# Mutating a minibinder against a BolA family regulator

The target is a BolA family transcriptional regulator from Pseudomonadota.

Target sequence: MSIIYKVIEEKIINKLKPDVLIISDVSHLHKGHKGVLGMDLDETHFDIKIVSDIFINKSRIERQRIIYKLLKKELDERIHALSLDLSTVREDESKKN

Starting binder: MKTIELEVMGIKAVLDVSEEGNHYQYWLRKPNGEQRFLIISRKDVPNEGSLRELLEAVYREMQ

Every structure and binding outcome here is a computed prediction, not a measurement.

## 1. Ile39→Phe

Ile39, in the binder's fourth strand, packs against target Tyr68, Leu75 and Leu82 and makes backbone hydrogen bonds with Leu82. Ile39→Phe appears detrimental to predicted binding, so Ile stays. The variant cannot be placed reliably on the target, perhaps because the ring is too bulky for this hydrophobic patch.

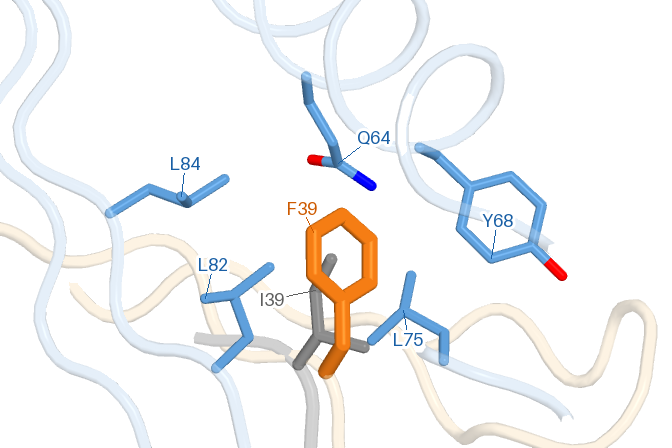
Ile39→Phe near target Tyr68, Leu75 and Leu82, with the old side chain gray, the new one orange and target residues blue. In every panel, a dashed line is a polar contact in that particular model; the text counts only contacts that most of the models share.

## 2. Phe37→Glu

On the same strand, Phe37 rests on target Gln64 and Leu84, pairing with the Leu84 backbone. Given Phe37→Glu, the variant is expected to fall short of the working design and is dropped. No dependable complex emerges; this binder may rely on the ring's packing.

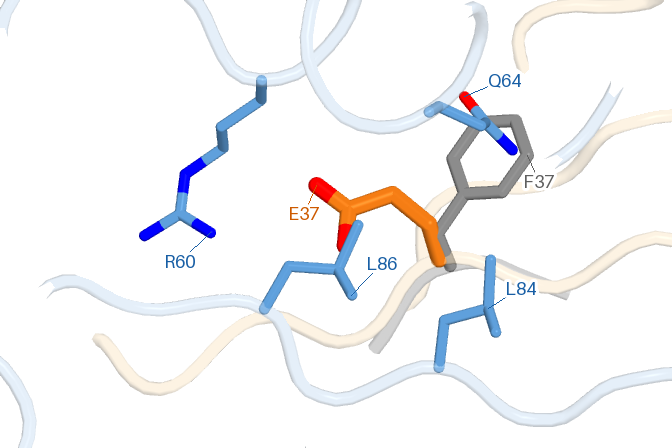
Phe37→Glu near target Arg60, Gln64 and Leu84.

## 3. Glu61→Val

Glu61, in the binder's helix, has no lasting target contact. With Glu61→Val, predicted binding goes up sharply, and this becomes the working design. Val61 packs against target Asp47, so the mutation plausibly removes repulsion between acidic side chains. Elsewhere, binder Glu20 gains a salt bridge to target Arg65, plus packing and a backbone hydrogen bond with Tyr68.

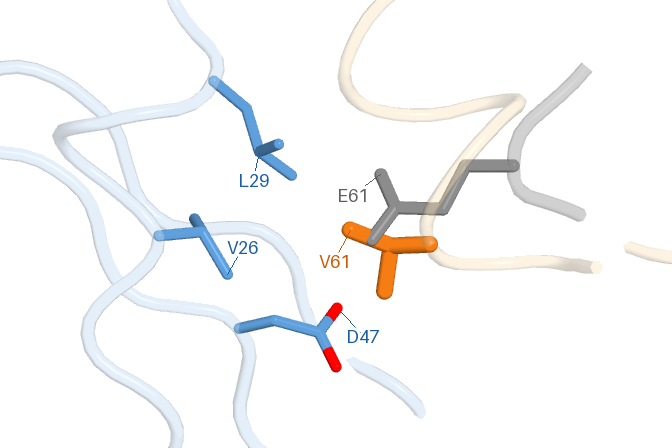
Glu61→Val near target Val26, Leu29 and Asp47.

## 4. Glu20→Met

Glu20, in the binder's second strand, holds those new contacts with target Arg65 and Tyr68. If it becomes Met, the binder is predicted to bind less strongly, so Glu is retained. Met20 packs on both residues and keeps the backbone hydrogen bond. The lost salt bridge may account for the decline in this setting.

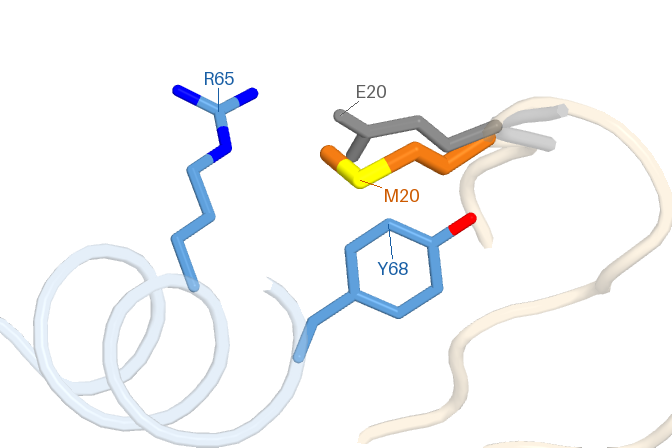
Glu20→Met beside target Arg65 and Tyr68.

## 5. Tyr26→Phe, Gln35→Asp, Ile39→Pro and Ile40→Tyr

Binder Tyr26, in the third strand, grazes target Gln64. In the fourth, Gln35 hydrogen-bonds to target Arg60, Ile39 pairs with target Leu82 amid extensive packing, and Ile40 touches target Ala81. With these mutations, the binder is expected to bind far more loosely, and none is kept. Its position becomes uncertain. Proline lacks the amide hydrogen used in strand pairing, making Pro39 a suspect, though no mutation is isolated.

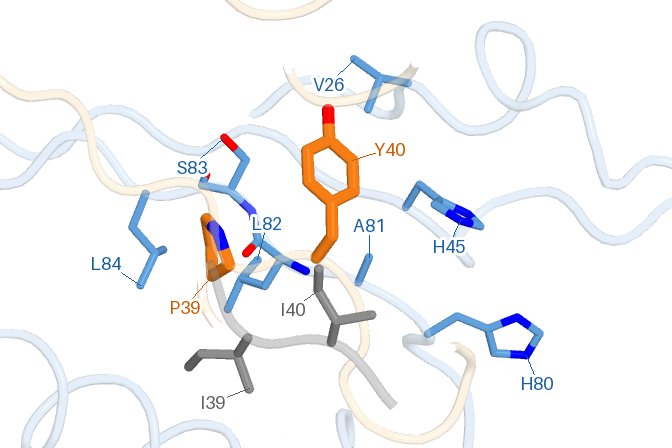
Ile39→Pro and Ile40→Tyr, laid onto the earlier design's pose, near target Ala81, Leu82 and Leu84.

## 6. Phe37→Glu

With Val61 in place, binder Phe37 packs on target Arg60, Gln64, Leu84 and Leu86. Here Phe37→Glu appears inconsequential for predicted binding and is not adopted. Glu37 keeps the backbone pairing and the packing on Gln64 and Leu84, and forms a salt bridge with Arg60. That attraction, along with new target contacts from binder Gln25 and Trp27, may offset losing the ring.

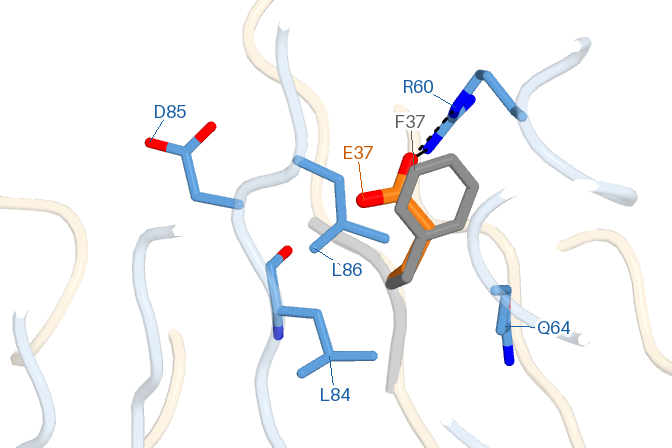
Phe37→Glu among target Arg60, Gln64, Leu84 and Leu86.

## 7. Asp44→Leu

Asp44, in a binder loop, packs against and hydrogen-bonds to target His80. Given Asp44→Leu, the variant is expected to fall far short of the working design, so Asp remains. No trustworthy placement is found. Leucine's side chain cannot hydrogen-bond, which suggests that the polar link to His80 matters.

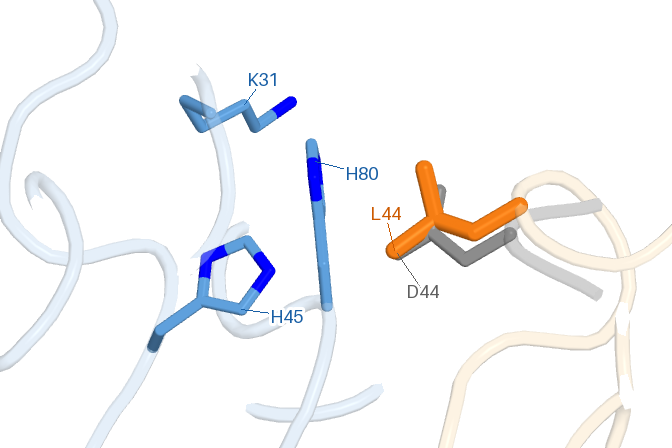
Asp44→Leu near target His45 and His80.

## 8. Trp27→Glu, Gln35→Ile, Leu38→Gln and Ile39→Val

In the binder's sheet, Trp27 and Gln35 contact target Arg60, Leu38 packs on target Ser83, and Ile39 fills the patch around target Leu82. Predicted binding goes down with this set, which is discarded. Glu27 gains a salt bridge to Arg60, Ile35 trades a hydrogen bond for packing there, and Gln38 hydrogen-bonds to Ser83. However, the shorter Val39 stops packing on target Gln64, Leu82 and Leu84, and the binder's helix loses target Leu29 and Asp47. Lost packing may outweigh the polar gains, but no single mutation can be blamed.

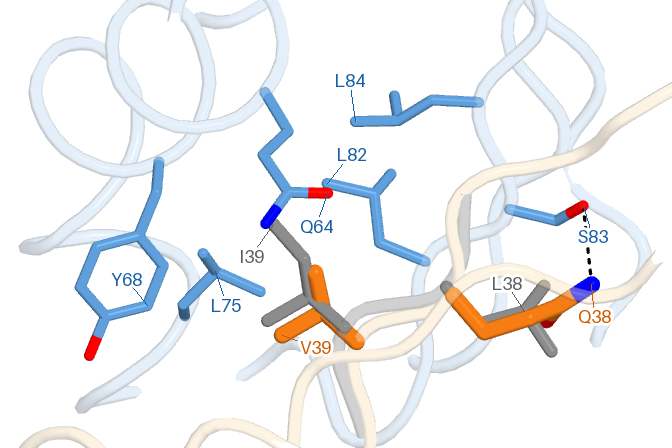
Ile39→Val and Leu38→Gln near target Tyr68, Leu75, Leu82 and Ser83.

## 9. Ser41→Leu

Ser41, late in the binder's fourth strand, packs on target His80 and pairs with its backbone. If it becomes Leu, the binder is predicted to bind more strongly, and Leu41 joins the working design. The contacts are unchanged and do not explain the gain, though leucine may cover the histidine ring better.

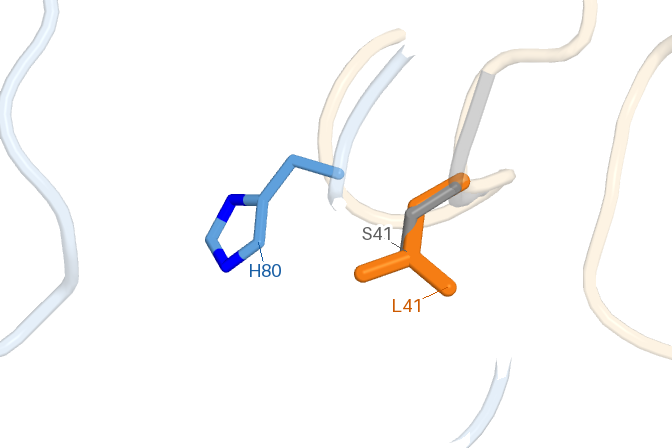
Ser41→Leu beside target His80.

## 10. Phe37→Glu

In the binder carrying Leu41, Phe37 still packs on target Arg60, Gln64, Leu84 and Leu86. Once Glu replaces it, the binder is expected to bind far more loosely, so Phe stays. The complex cannot be modelled with confidence. Only Leu41 distinguishes this from variant 6, and the contacts offer no reason for the different response.

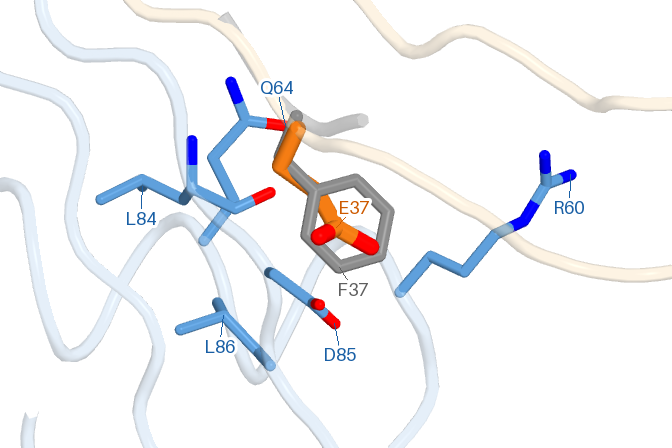
Phe37→Glu near target Arg60, Leu84 and Leu86.

## 11. Lys30→Leu

Lys30, in the binder's third strand, makes no consistent target contact. Lys30→Leu appears inconsequential for predicted binding and is set aside. Leu30 also stays clear of the target, which probably explains this, although binder Arg36 loses contacts with target Ser83, Leu84 and Asp85.

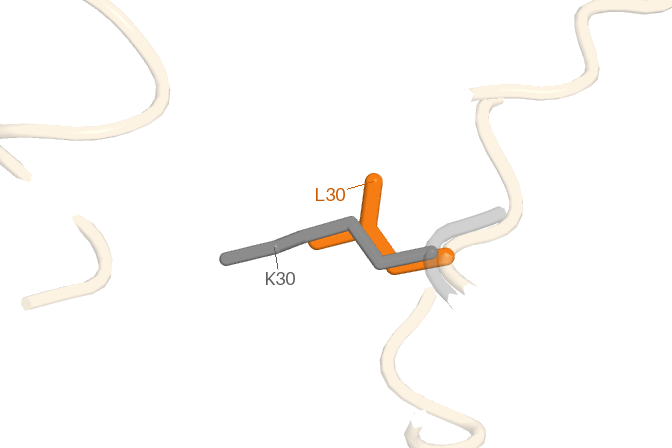
Lys30→Leu, with no target residue close enough to draw.

## 12. Glu53→Met

Glu53, in the binder's helix, does not regularly touch the target. Given Glu53→Met, the variant is expected to roughly equal the working design, which is left unchanged. Met53 finds no steady partner either, so there is seemingly little to gain or lose here.

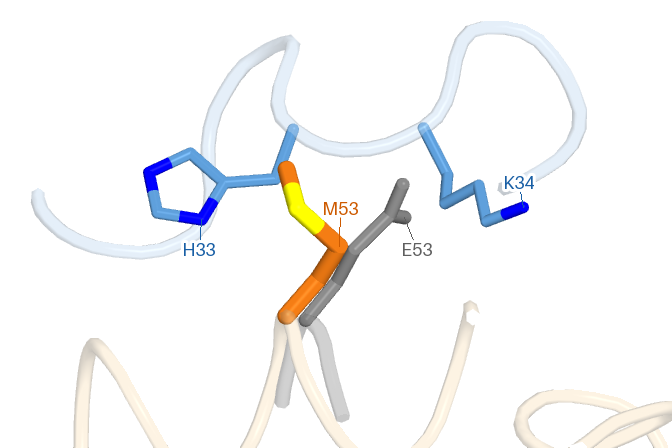
Glu53→Met near target His33 and Lys34.

## 13. Gly21→Trp

Gly21, in a binder loop, just brushes target Tyr68. With Gly21→Trp, predicted binding goes down steeply, and Gly is kept. Trp21 merely skims target Lys72 while the binder shifts position. Some contacts form, but salt bridges from binder Asp16 to target Arg60 and binder Arg36 to target Asp47 disappear. The loop may need glycine's small size or flexibility.

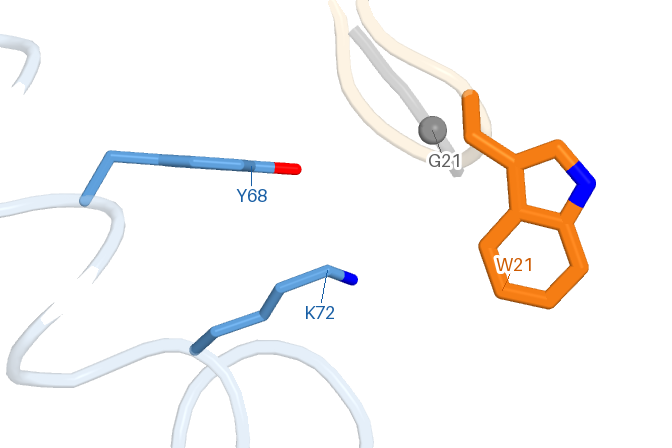
Gly21→Trp near target Tyr68 and Lys72.

## 14. Glu20→Ile, Gln25→Asn, Phe37→Glu and Glu53→Met

Binder Glu20 engages target Arg65 and Tyr68, and Gln25, in the third strand, hydrogen-bonds to target Gln64. Binder Phe37 packs around target Leu84, while Glu53 has no steady partner. With all four mutations, the binder is predicted to bind more strongly, and the set enters the working design.

Ile20 packs on target Arg65 and Tyr68, so a salt bridge there is apparently dispensable. Asn25 keeps the bond to target Gln64. Glu37 forms a salt bridge with target Arg60, as binder Asp16 loses its own. In the helix, Met53 now touches target His33 and Val61 reaches target Val26. Neither Glu37 nor Met53 improved the prediction alone, and Ile20 and Asn25 are untested singly, so credit belongs to the combination.

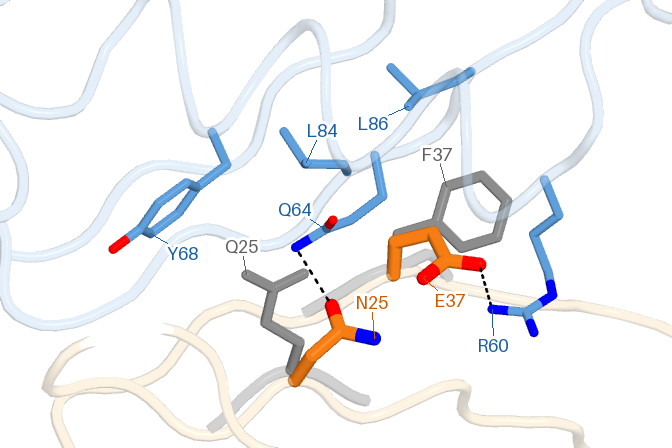
Phe37→Glu and Gln25→Asn near target Arg60, Gln64 and Leu84.

## 15. Lys30→Leu

Binder Lys30 still has no steady target contact. With Leu in its place, the binder is expected to bind much as before, and Lys stays. Leu30 again finds no partner, consistent with a position outside the interface.

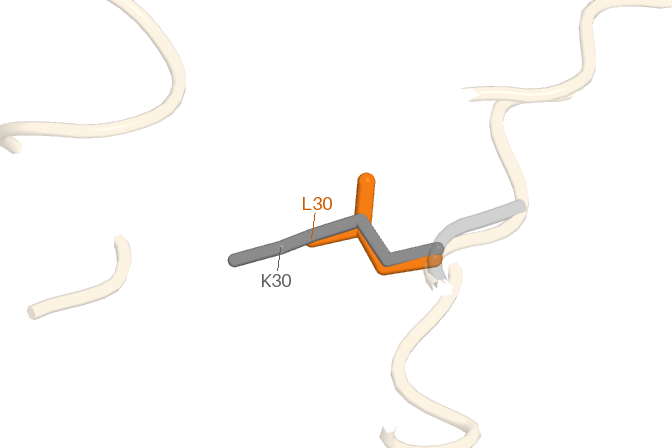
Lys30→Leu, with no target residue within drawing range.

## 16. Glu34→Asp

Glu34, in the binder's fourth strand, lacks a persistent target contact. Glu34→Asp appears inconsequential for predicted binding and is not carried forward. Asp34 keeps the charge and also makes no contact, so its shorter reach probably matters little.

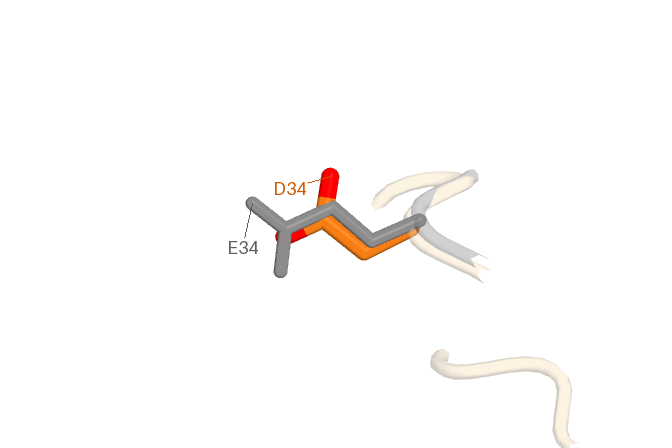
Glu34→Asp, with no target residue near enough to show.

## 17. Asp44→Trp

Binder Asp44 still hydrogen-bonds to and packs on target His80. Given Asp44→Trp, the variant is expected to fall short of the working design and is dropped. Trp44 spreads over target Lys34, Gly35, His45 and His80 and hydrogen-bonds to His45. As with leucine, though, the hydrogen bond to His80 is forfeited, and broader packing apparently cannot replace it.

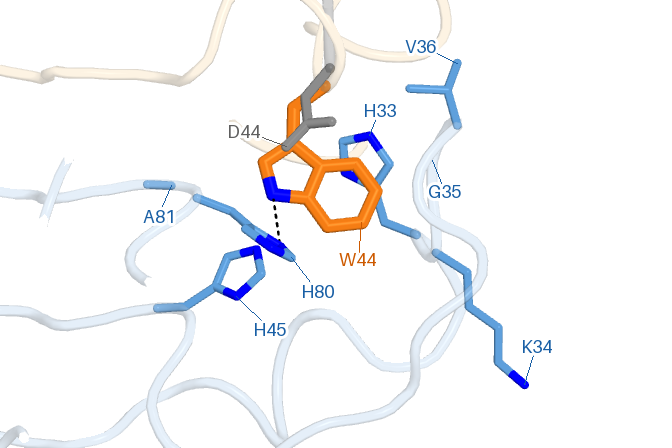
Asp44→Trp among target Lys34, Gly35, His45 and His80.

## The final design

The best design is variant 14, carrying Glu20→Ile, Gln25→Asn, Phe37→Glu, Ser41→Leu, Glu53→Met and Glu61→Val. It is predicted to bind far better than the start, with a confidently modelled interface.

Final binder: MKTIELEVMGIKAVLDVSEIGNHYNYWLRKPNGEQRELIILRKDVPNEGSLRMLLEAVYRVMQ

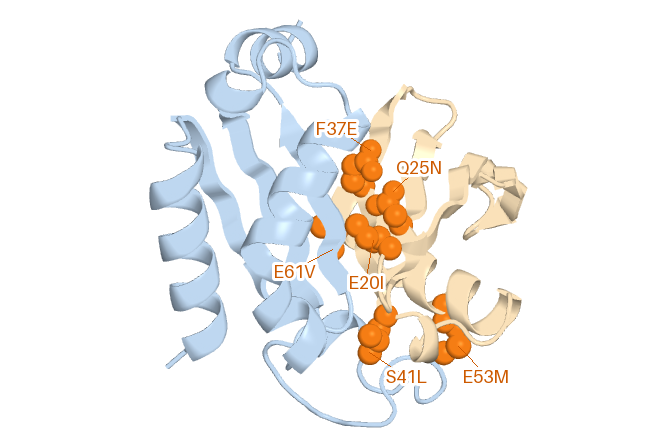
The whole final complex, with the target pale blue, the binder pale orange and side chains that differ from the start as orange spheres.

## What this target wants

The predictions favor a binder strand whose positions 37, 39 and 41 pair with the backbone of target Leu84, Leu82 and His80. Ile suits position 39, against target Tyr68, Leu75 and Leu82. Beside target His80, they favor Leu at binder position 41 and a hydrogen-bonding Asp at 44. On the helix, uncharged Val61 is preferred over Glu facing target Asp47.

In support, binder Ile20 and His23 cover target Tyr68, Asn25 hydrogen-bonds to target Gln64, Trp27 packs on target Arg60, and Arg36 pairs with target Asp47. Positions 20 and 37 depend on context: binder Ile20 and Glu37 are favored only as part of the set with Asn25 and Met53, and Phe is otherwise the safer choice at 37.

The predictions argue against Phe at binder position 39, Leu or Trp at 44 and Trp at 21, while proline in the pairing strand is a likely hazard. The substitutions tried at binder positions 30 and 34 leave predicted binding essentially unchanged.